# Shaping a minibinder for a cupin surface

The target is a ChrR-like cupin domain-containing protein from Thermoactinomycetaceae: MNKPYVIRHSERDHIPMGHGVKISYLRKCADDYSILLQMDAQGQFPVHHDIGGKEIFVIDGEITVGKEKLNRGDYYYLPLGTNSPVTTSTGCTLLISSMKSM

The starting design is an 87-residue minibinder: SREERLRRVREIADEAESPEELYEGLYDYLMSYARERVNIEENILVRIALDIFISWGENNMGSDDPEAYKANLSDIAEAALDVVARQ

The two are predicted to dock like this:
């Protein structure tokens, strides 16, 4: 569906994925998606997905991707075929988008 | 049911004699469960849950704490099964 929509904070699912990771599904269009990812302190998340490139935006907390440390407001781009685990010492909230054309 | 899934994960974990056996047993059960219930290629949440299991399981198999590996991998498998069941 190509219509605007809203997902209110109070309406979000928080789907446990194990190991202190929770995901809220925001957008799905064919193979593309956007999720909100929450991760507990000292957590890690594999950012390995063959379908498309990924955008990571730090909403809250701090993360490390490869050798880069990212804080609230920072943006990271992962091209198709790149595997860079995300770790956090503080816990974090991230917006992650995946797009086949990236 | 969820009780059945949890019991099956515990059985696999109790019977495994190595981290490799544990990983393979949980992988086989998880994949069988998912294939019977969803089209994995069309379900992004299931794909993400499976990717977390596979990546964590493979990257942490050489851990120097095999009991922590068992506990964490079982927890991830249970969460992945729950994701599949909700679809």
């Amino acid at each position: 569906m190509n219509k605007p929509y809203v997902i209110r904070h109070s309406e979000r699912d928080h789907i446990p994925m194990g190991h202190g990771v929770k995901i809220s599904y925001l957008r799905k269009c064919a193979d593309d998606y956007s999720i909100l990812l929450q991760m507990d302190a000292q957590g890690q998340f594999p950012v390995h997905h063959d379908i498309g490139g990924k955008e990571i935006f730090v909403i809250d907390g701090e993360i490390t991707v490869g050798k880069e440390k990212l804080n609230r407001g920072d943006y990271y781009y992962l091209p198709l075929g790149t595997n860079s685990p995300v770790t956090t010492s503080t816990g974090c909230t991230l917006l992650i988008s995946s797009m086949k054309s990236m | 049911s969820r009780e059945e899934r949890l019991r099956r994960v515990r059985e696999i974990a109790d019977e495994a004699e190595s981290p490799e056996e544990l990983y393979e047993g949980l992988y086989d059960y998880l994949m069988s469960y998912a294939r019977e219930r969803v089209n994995i290629e069309e379900n992004i949440l299931v794909r993400i849950a499976l990717d977390i299991f596979i990546s964590w399981g493979e990257n942490n198999m050489g851990s120097d704490d095999p009991e922590a590996y068992k506990a964490n991998l079982s927890d991830i498998a249970e969460a992945a099964l729950d994701v599949v069941a909700r679809q």

The site lies mostly on the target's strands. The binder's third helix lays I44, L45, I48, I52 and S55 across a largely hydrophobic patch that includes target I15, M17, Y25, Y33, F45 and P46. Its fourth helix adds A79 and V83 against target M17, while binder W56, N72, D75 and I76 gather around H19 in a target loop.

All structures and binding changes here come from computational prediction, and none has been measured. Each mutant is made from, and compared with, the current lead, meaning the best design so far. Mutations always refer to the binder.

## The third helix and its surroundings

What does I44->P/I52->H do to the binder's affinity for the target?

Prediction: It lowers it sharply. In the lead, I44 rests on target Y25, K28 and Y33, and I52 on target M17, F45 and P46. The mutant cannot be placed reliably on the target. Proline may distort the third helix, and histidine brings polarity to a greasy patch, but this pair cannot separate the two effects.

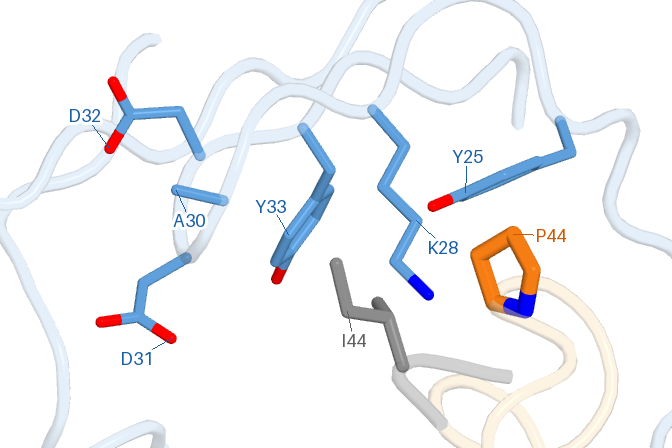
I44->P overlaid on the earlier pose, with the old side chain gray, the new one orange and target residues, including Y25, K28 and Y33, blue. Here and below, any dashes link polar atoms that lie close in one sampled model; a bond that most other predictions lack is treated as absent in the text.

Would you expect D51->A/V83->K to destabilise the binder–target complex?

Prediction: Yes, severely. D51, on the third helix, only grazes target H48, while V83, on the fourth, leans on target M17. No dependable bound arrangement emerges for the mutant. A charged lysine may suit methionine poorly, though losing the aspartate could also matter.

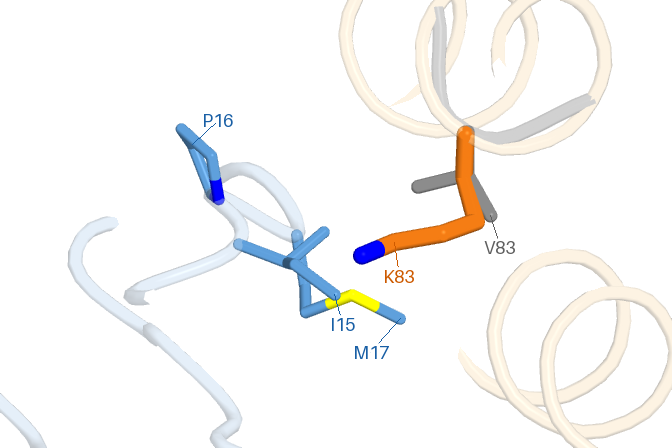
V83->K overlaid on the earlier pose, beside target I15, P16 and M17.

Can I48->P be regarded as beneficial for engagement of the target?

Prediction: No, it is highly detrimental. I48 sits against target M17 and Y33, and with proline there the binder's placement becomes uncertain. Proline lacks the backbone NH that a helical hydrogen bond needs, so it probably disturbs the third helix as well as removing a hydrophobic contact.

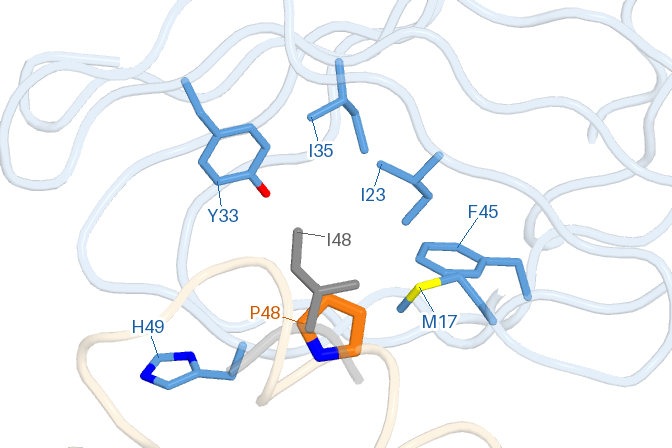
I48->P near target M17, I23, Y33 and F45.

How does M61->R affect affinity for the target?

Prediction: Affinity holds steady, and the mutation is not kept. Neither methionine nor arginine makes a lasting target contact from this binder loop, which probably explains the tolerance. Elsewhere, binder I48 trades target Y33 for I23, and binder A79 leaves target M17, with no evident net cost.

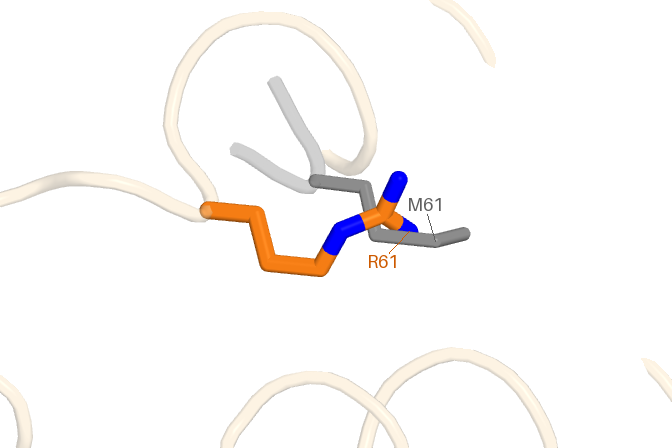
M61->R, with no target residue close enough to draw.

Would you expect I48->W to destabilise the complex?

Prediction: No, stability likely stays the same. Tryptophan keeps target Y33, gives up M17 and reaches I23, I35 and F45, while binder D51 settles against target H48. The patch can evidently house a large ring, but touching more residues need not mean a better fit. The starting design remains the lead.

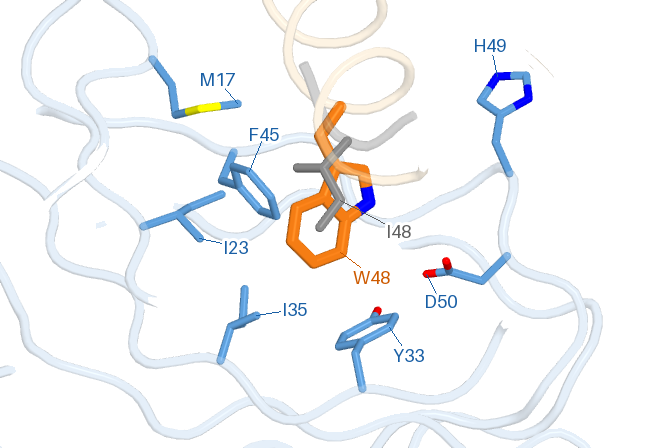
I48->W among target M17, I23, Y33, I35 and F45.

Can S55->F be regarded as beneficial for engaging the target?

Prediction: Yes, it is beneficial, and this mutant becomes the current lead. The small serine, late in the third helix, meets only target P46, whereas phenylalanine spans target Q44, P46 and P85. Aromatic faces stack well on proline rings, a plausible source of the gain. Binder I48 also picks up target I23 and F45, and binder D51 meets target H48.

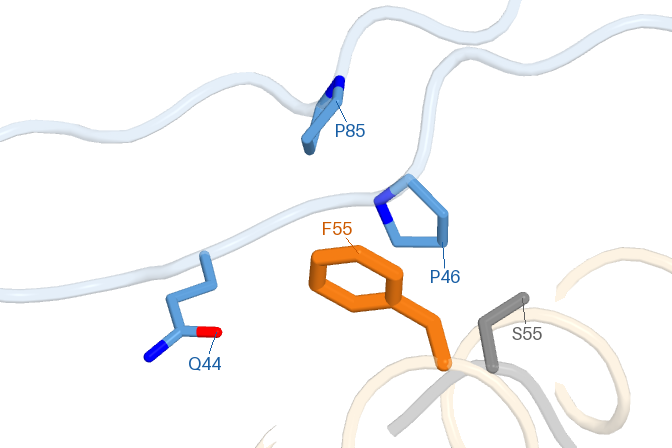
S55->F beside target Q44, P46 and P85.

## Both helices, from target Y33 to the H19 loop

What does I52->T/N72->L do to the binder's affinity?

Prediction: It lowers it. The smaller, more polar threonine only brushes target M17, F45 and P46, where isoleucine sits snugly. On the fourth helix, leucine touches target H19 as asparagine does. Binder W56 gains target Q44 but loses its hydrogen bond to H19. Looser packing at position 52 is a reasonable suspect, although neither mutation is tested alone.

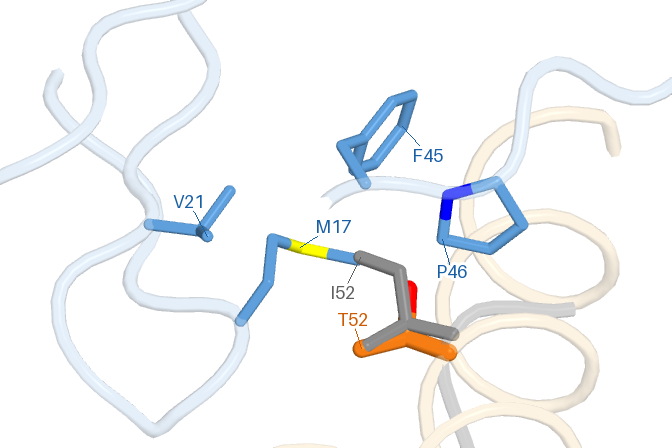
I52->T facing target M17, V21, F45 and P46.

Would you expect I44->P, on its own, to destabilise the complex?

Prediction: Yes, the complex is likely much less stable. The lead's I44 lies against target Y25 and Y33, and the mutant finds no convincing way to dock. This time proline alone is responsible, presumably by disrupting the helix or its fit against the two tyrosines.

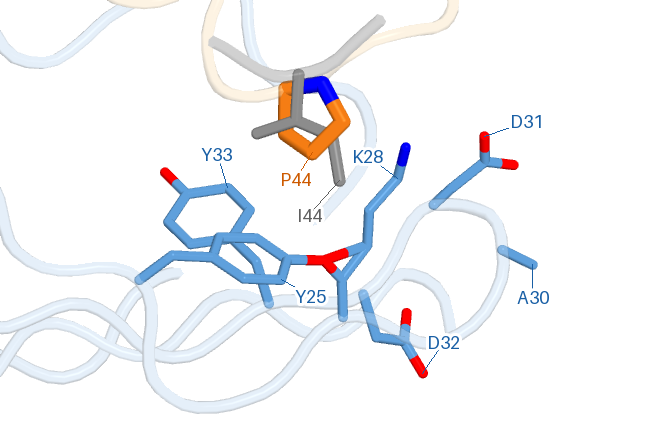
I44->P near target Y25, K28 and Y33.

Can N60->E/A79->L be counted as helpful for target engagement?

Prediction: No, it is very harmful. N60, on the third helix, skims target Q44, while glutamate finds no regular partner. On the fourth helix, A79 touches target M17, but leucine meets P16 instead. Binder L45, I48 and N72 also lose target I15, Y33 and H19, respectively. The bulkier leucine may wedge the surfaces apart, though the new charge could share the blame.

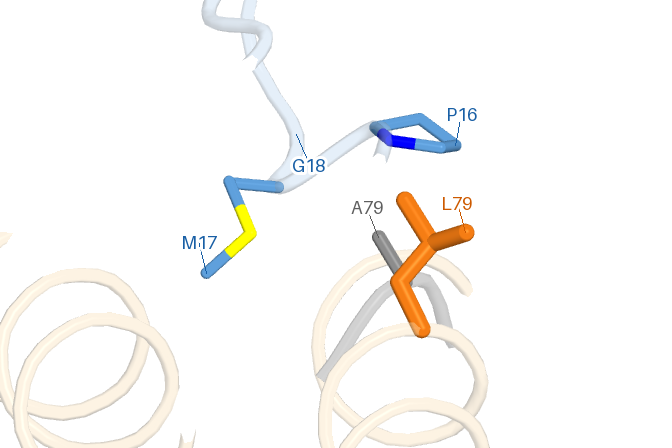
A79->L alongside target P16, M17 and G18.

What does W56->Y do to affinity for the target?

Prediction: It raises it, and Y56 joins F55 in the current lead. Tryptophan on the third helix both presses against target H19 and hydrogen-bonds to it. Tyrosine keeps the packing without the bond. The contacts do not explain the improvement, though the smaller ring may sit more comfortably beside this loop.

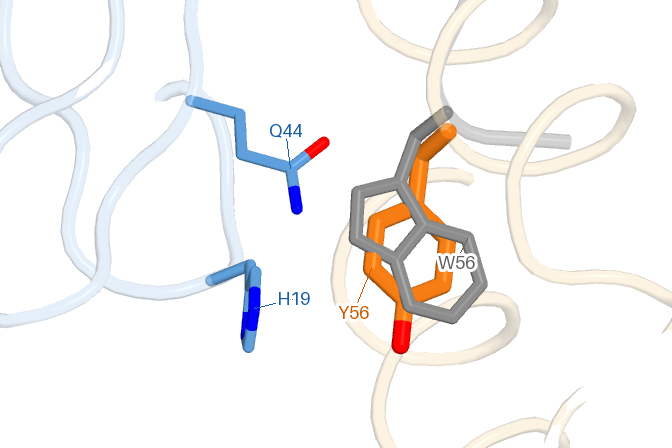
W56->Y next to target H19 and Q44.

Would you expect I48->F to make the complex less stable?

Prediction: Yes, by a wide margin. Phenylalanine retains target I23, Y33 and F45 and exchanges M17 for I35, while binder I52 gains target V21. Farther away, binder N72 leaves target H19, and binder D75 loses its hydrogen bond to that residue's backbone. Size alone is a poor explanation, since the starting design tolerates the larger tryptophan. In this lead, the ring may shift the binder enough to loosen the fourth helix.

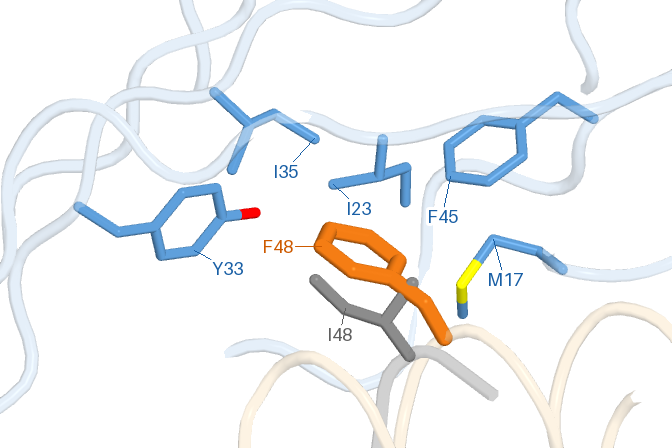
I48->F among target M17, I23, Y33, I35 and F45.

## Along target I15 to V21 and Q44 to P46

Can R86->V be regarded as beneficial for engagement?

Prediction: No, it is inconsequential, and the lead keeps arginine. R86, at the end of the fourth helix, makes only glancing contact with target I15, and valine makes none that persists. The position seems too peripheral for this swap to matter.

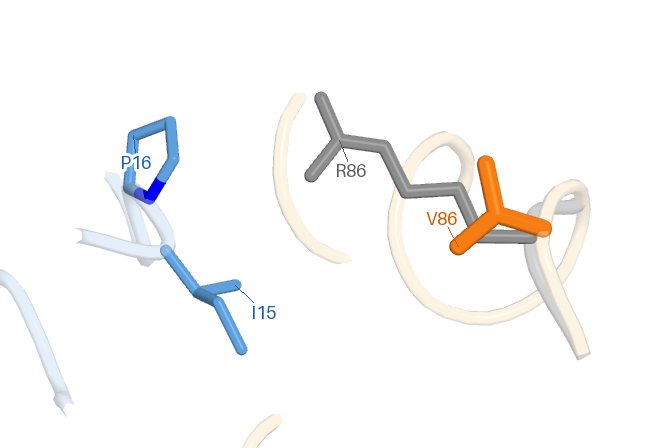
R86->V near target I15 and P16.

What does I52->Y/V83->L do to the binder's affinity?

Prediction: It raises it greatly, and both mutations pass into the current lead. Tyrosine keeps isoleucine's contacts with target M17, F45 and P46, adds V21 and hydrogen-bonds to the backbone of G18. Leucine gives up valine's contact with target M17 and just reaches I15.

Nearby, binder F55 gains target F45, binder Y56 meets target Q44, and binder N60 hydrogen-bonds to that same glutamine, while binder I48 releases target M17. Tyrosine looks the likelier contributor, with a ring for the hydrophobic patch and a hydroxyl for its polar edge, but the two mutations are only seen to help together.

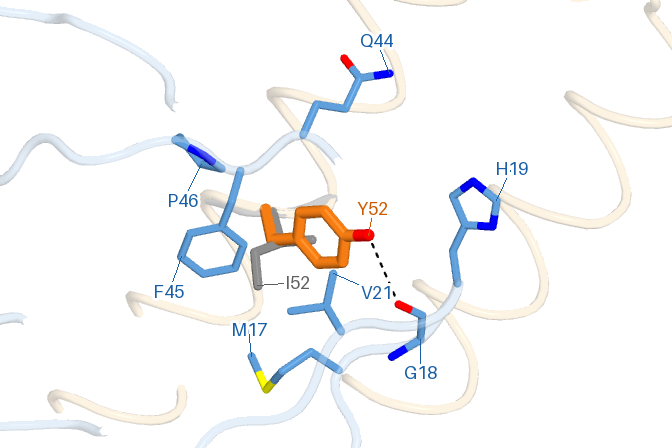
I52->Y among target M17, G18, V21, F45 and P46.

Would you expect F55->T to destabilise the complex?

Prediction: Yes, the complex is likely destabilised. Phenylalanine covers target Q44, F45, P46 and P85, whereas threonine reaches only P46, just like the original serine. Both comparisons suggest that this surface rewards a broad nonpolar ring over a short polar side chain.

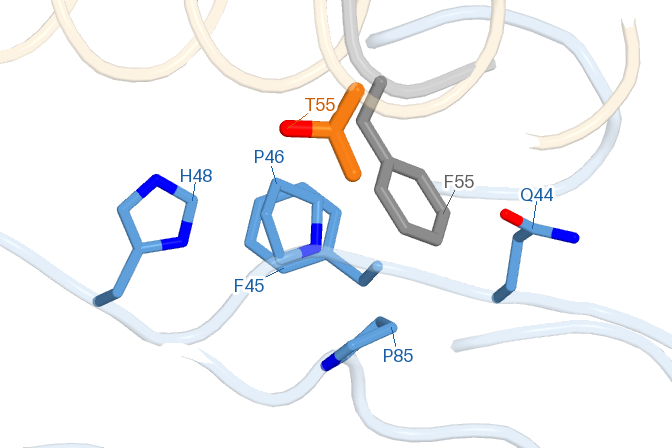
F55->T beside target Q44, F45, P46 and P85.

Can Y52->E be considered good for engagement of the target?

Prediction: No, it is strongly detrimental. Glutamate still touches target M17, V21 and F45, but loses P46 and the hydrogen bond to G18. Binder Y56 also parts from target Q44. New contacts from binder L45 and I48 to target I23, and from binder I48 to target M17, do not compensate. Holding a charge among hydrophobic side chains, away from water, is probably costly.

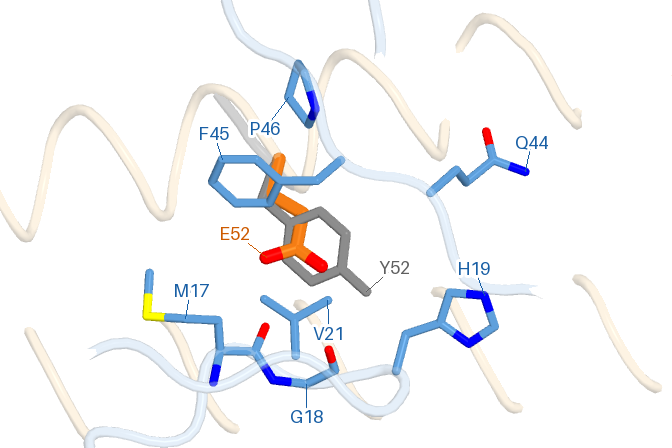
Y52->E facing target M17, G18, V21, F45 and P46.

How does I76->R change affinity for the target?

Prediction: It lowers it. From the fourth helix, I76 nestles against target G18 and H19, while arginine only skims M17, H19 and Q44. Binder Y52, F55 and Y56 lose target P46, F45 and H19, respectively, although binder I48, A49 and Y52 gain packing with target I23, M17 and G18. A long, charged side chain seems to support the loop less well and to unsettle the neighbouring rings.

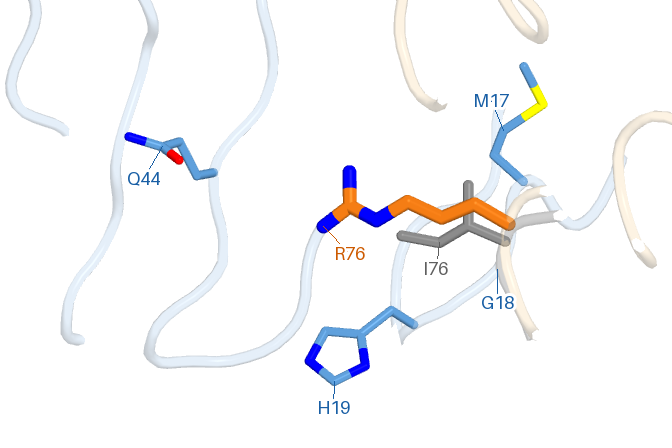
I76->R near target M17, G18, H19 and Q44.

## The whole interface

The best design carries I52->Y/S55->F/W56->Y/V83->L. It has a confidently modelled interface and is predicted to bind far better than the starting design.

Its sequence is: SREERLRRVREIADEAESPEELYEGLYDYLMSYARERVNIEENILVRIALDYFIFYGENNMGSDDPEAYKANLSDIAEAALDLVARQ

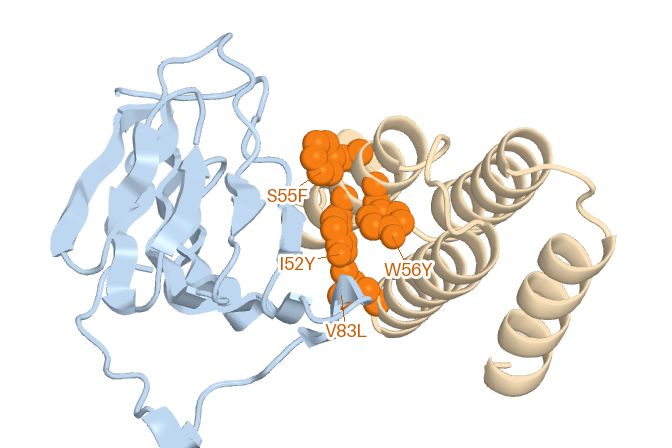
The final complex, with the target pale blue, the binder pale orange and the side chains changed by I52->Y/S55->F/W56->Y/V83->L as orange spheres.

The predictions favour an unbroken third helix with aliphatic residues at one end and aromatic ones towards the other. Binder I44, L45 and I48 cover target I15, Y25, Y33 and F45. Binder Y52 lies among target M17, V21, F45 and P46 and bonds to the G18 backbone. Position 55 does best with phenylalanine against target P46 and P85, and position 56 with tyrosine beside target H19 and Q44, where binder N60 adds a hydrogen bond to the glutamine.

On the fourth helix, the favoured design keeps polar N72 and D75 to hydrogen-bond with target H19, hydrophobic I76 against the same loop, and small A79 beside target M17. The swaps tried at binder positions 61 and 86 make little computed difference.

In the binder, the predictions argue against proline at 44 or 48, phenylalanine at 48, a short polar residue at 55, glutamate at 52 and arginine at 76. Threonine at 52, leucine at 79 and lysine at 83 also deserve caution, though each is seen only alongside another mutation.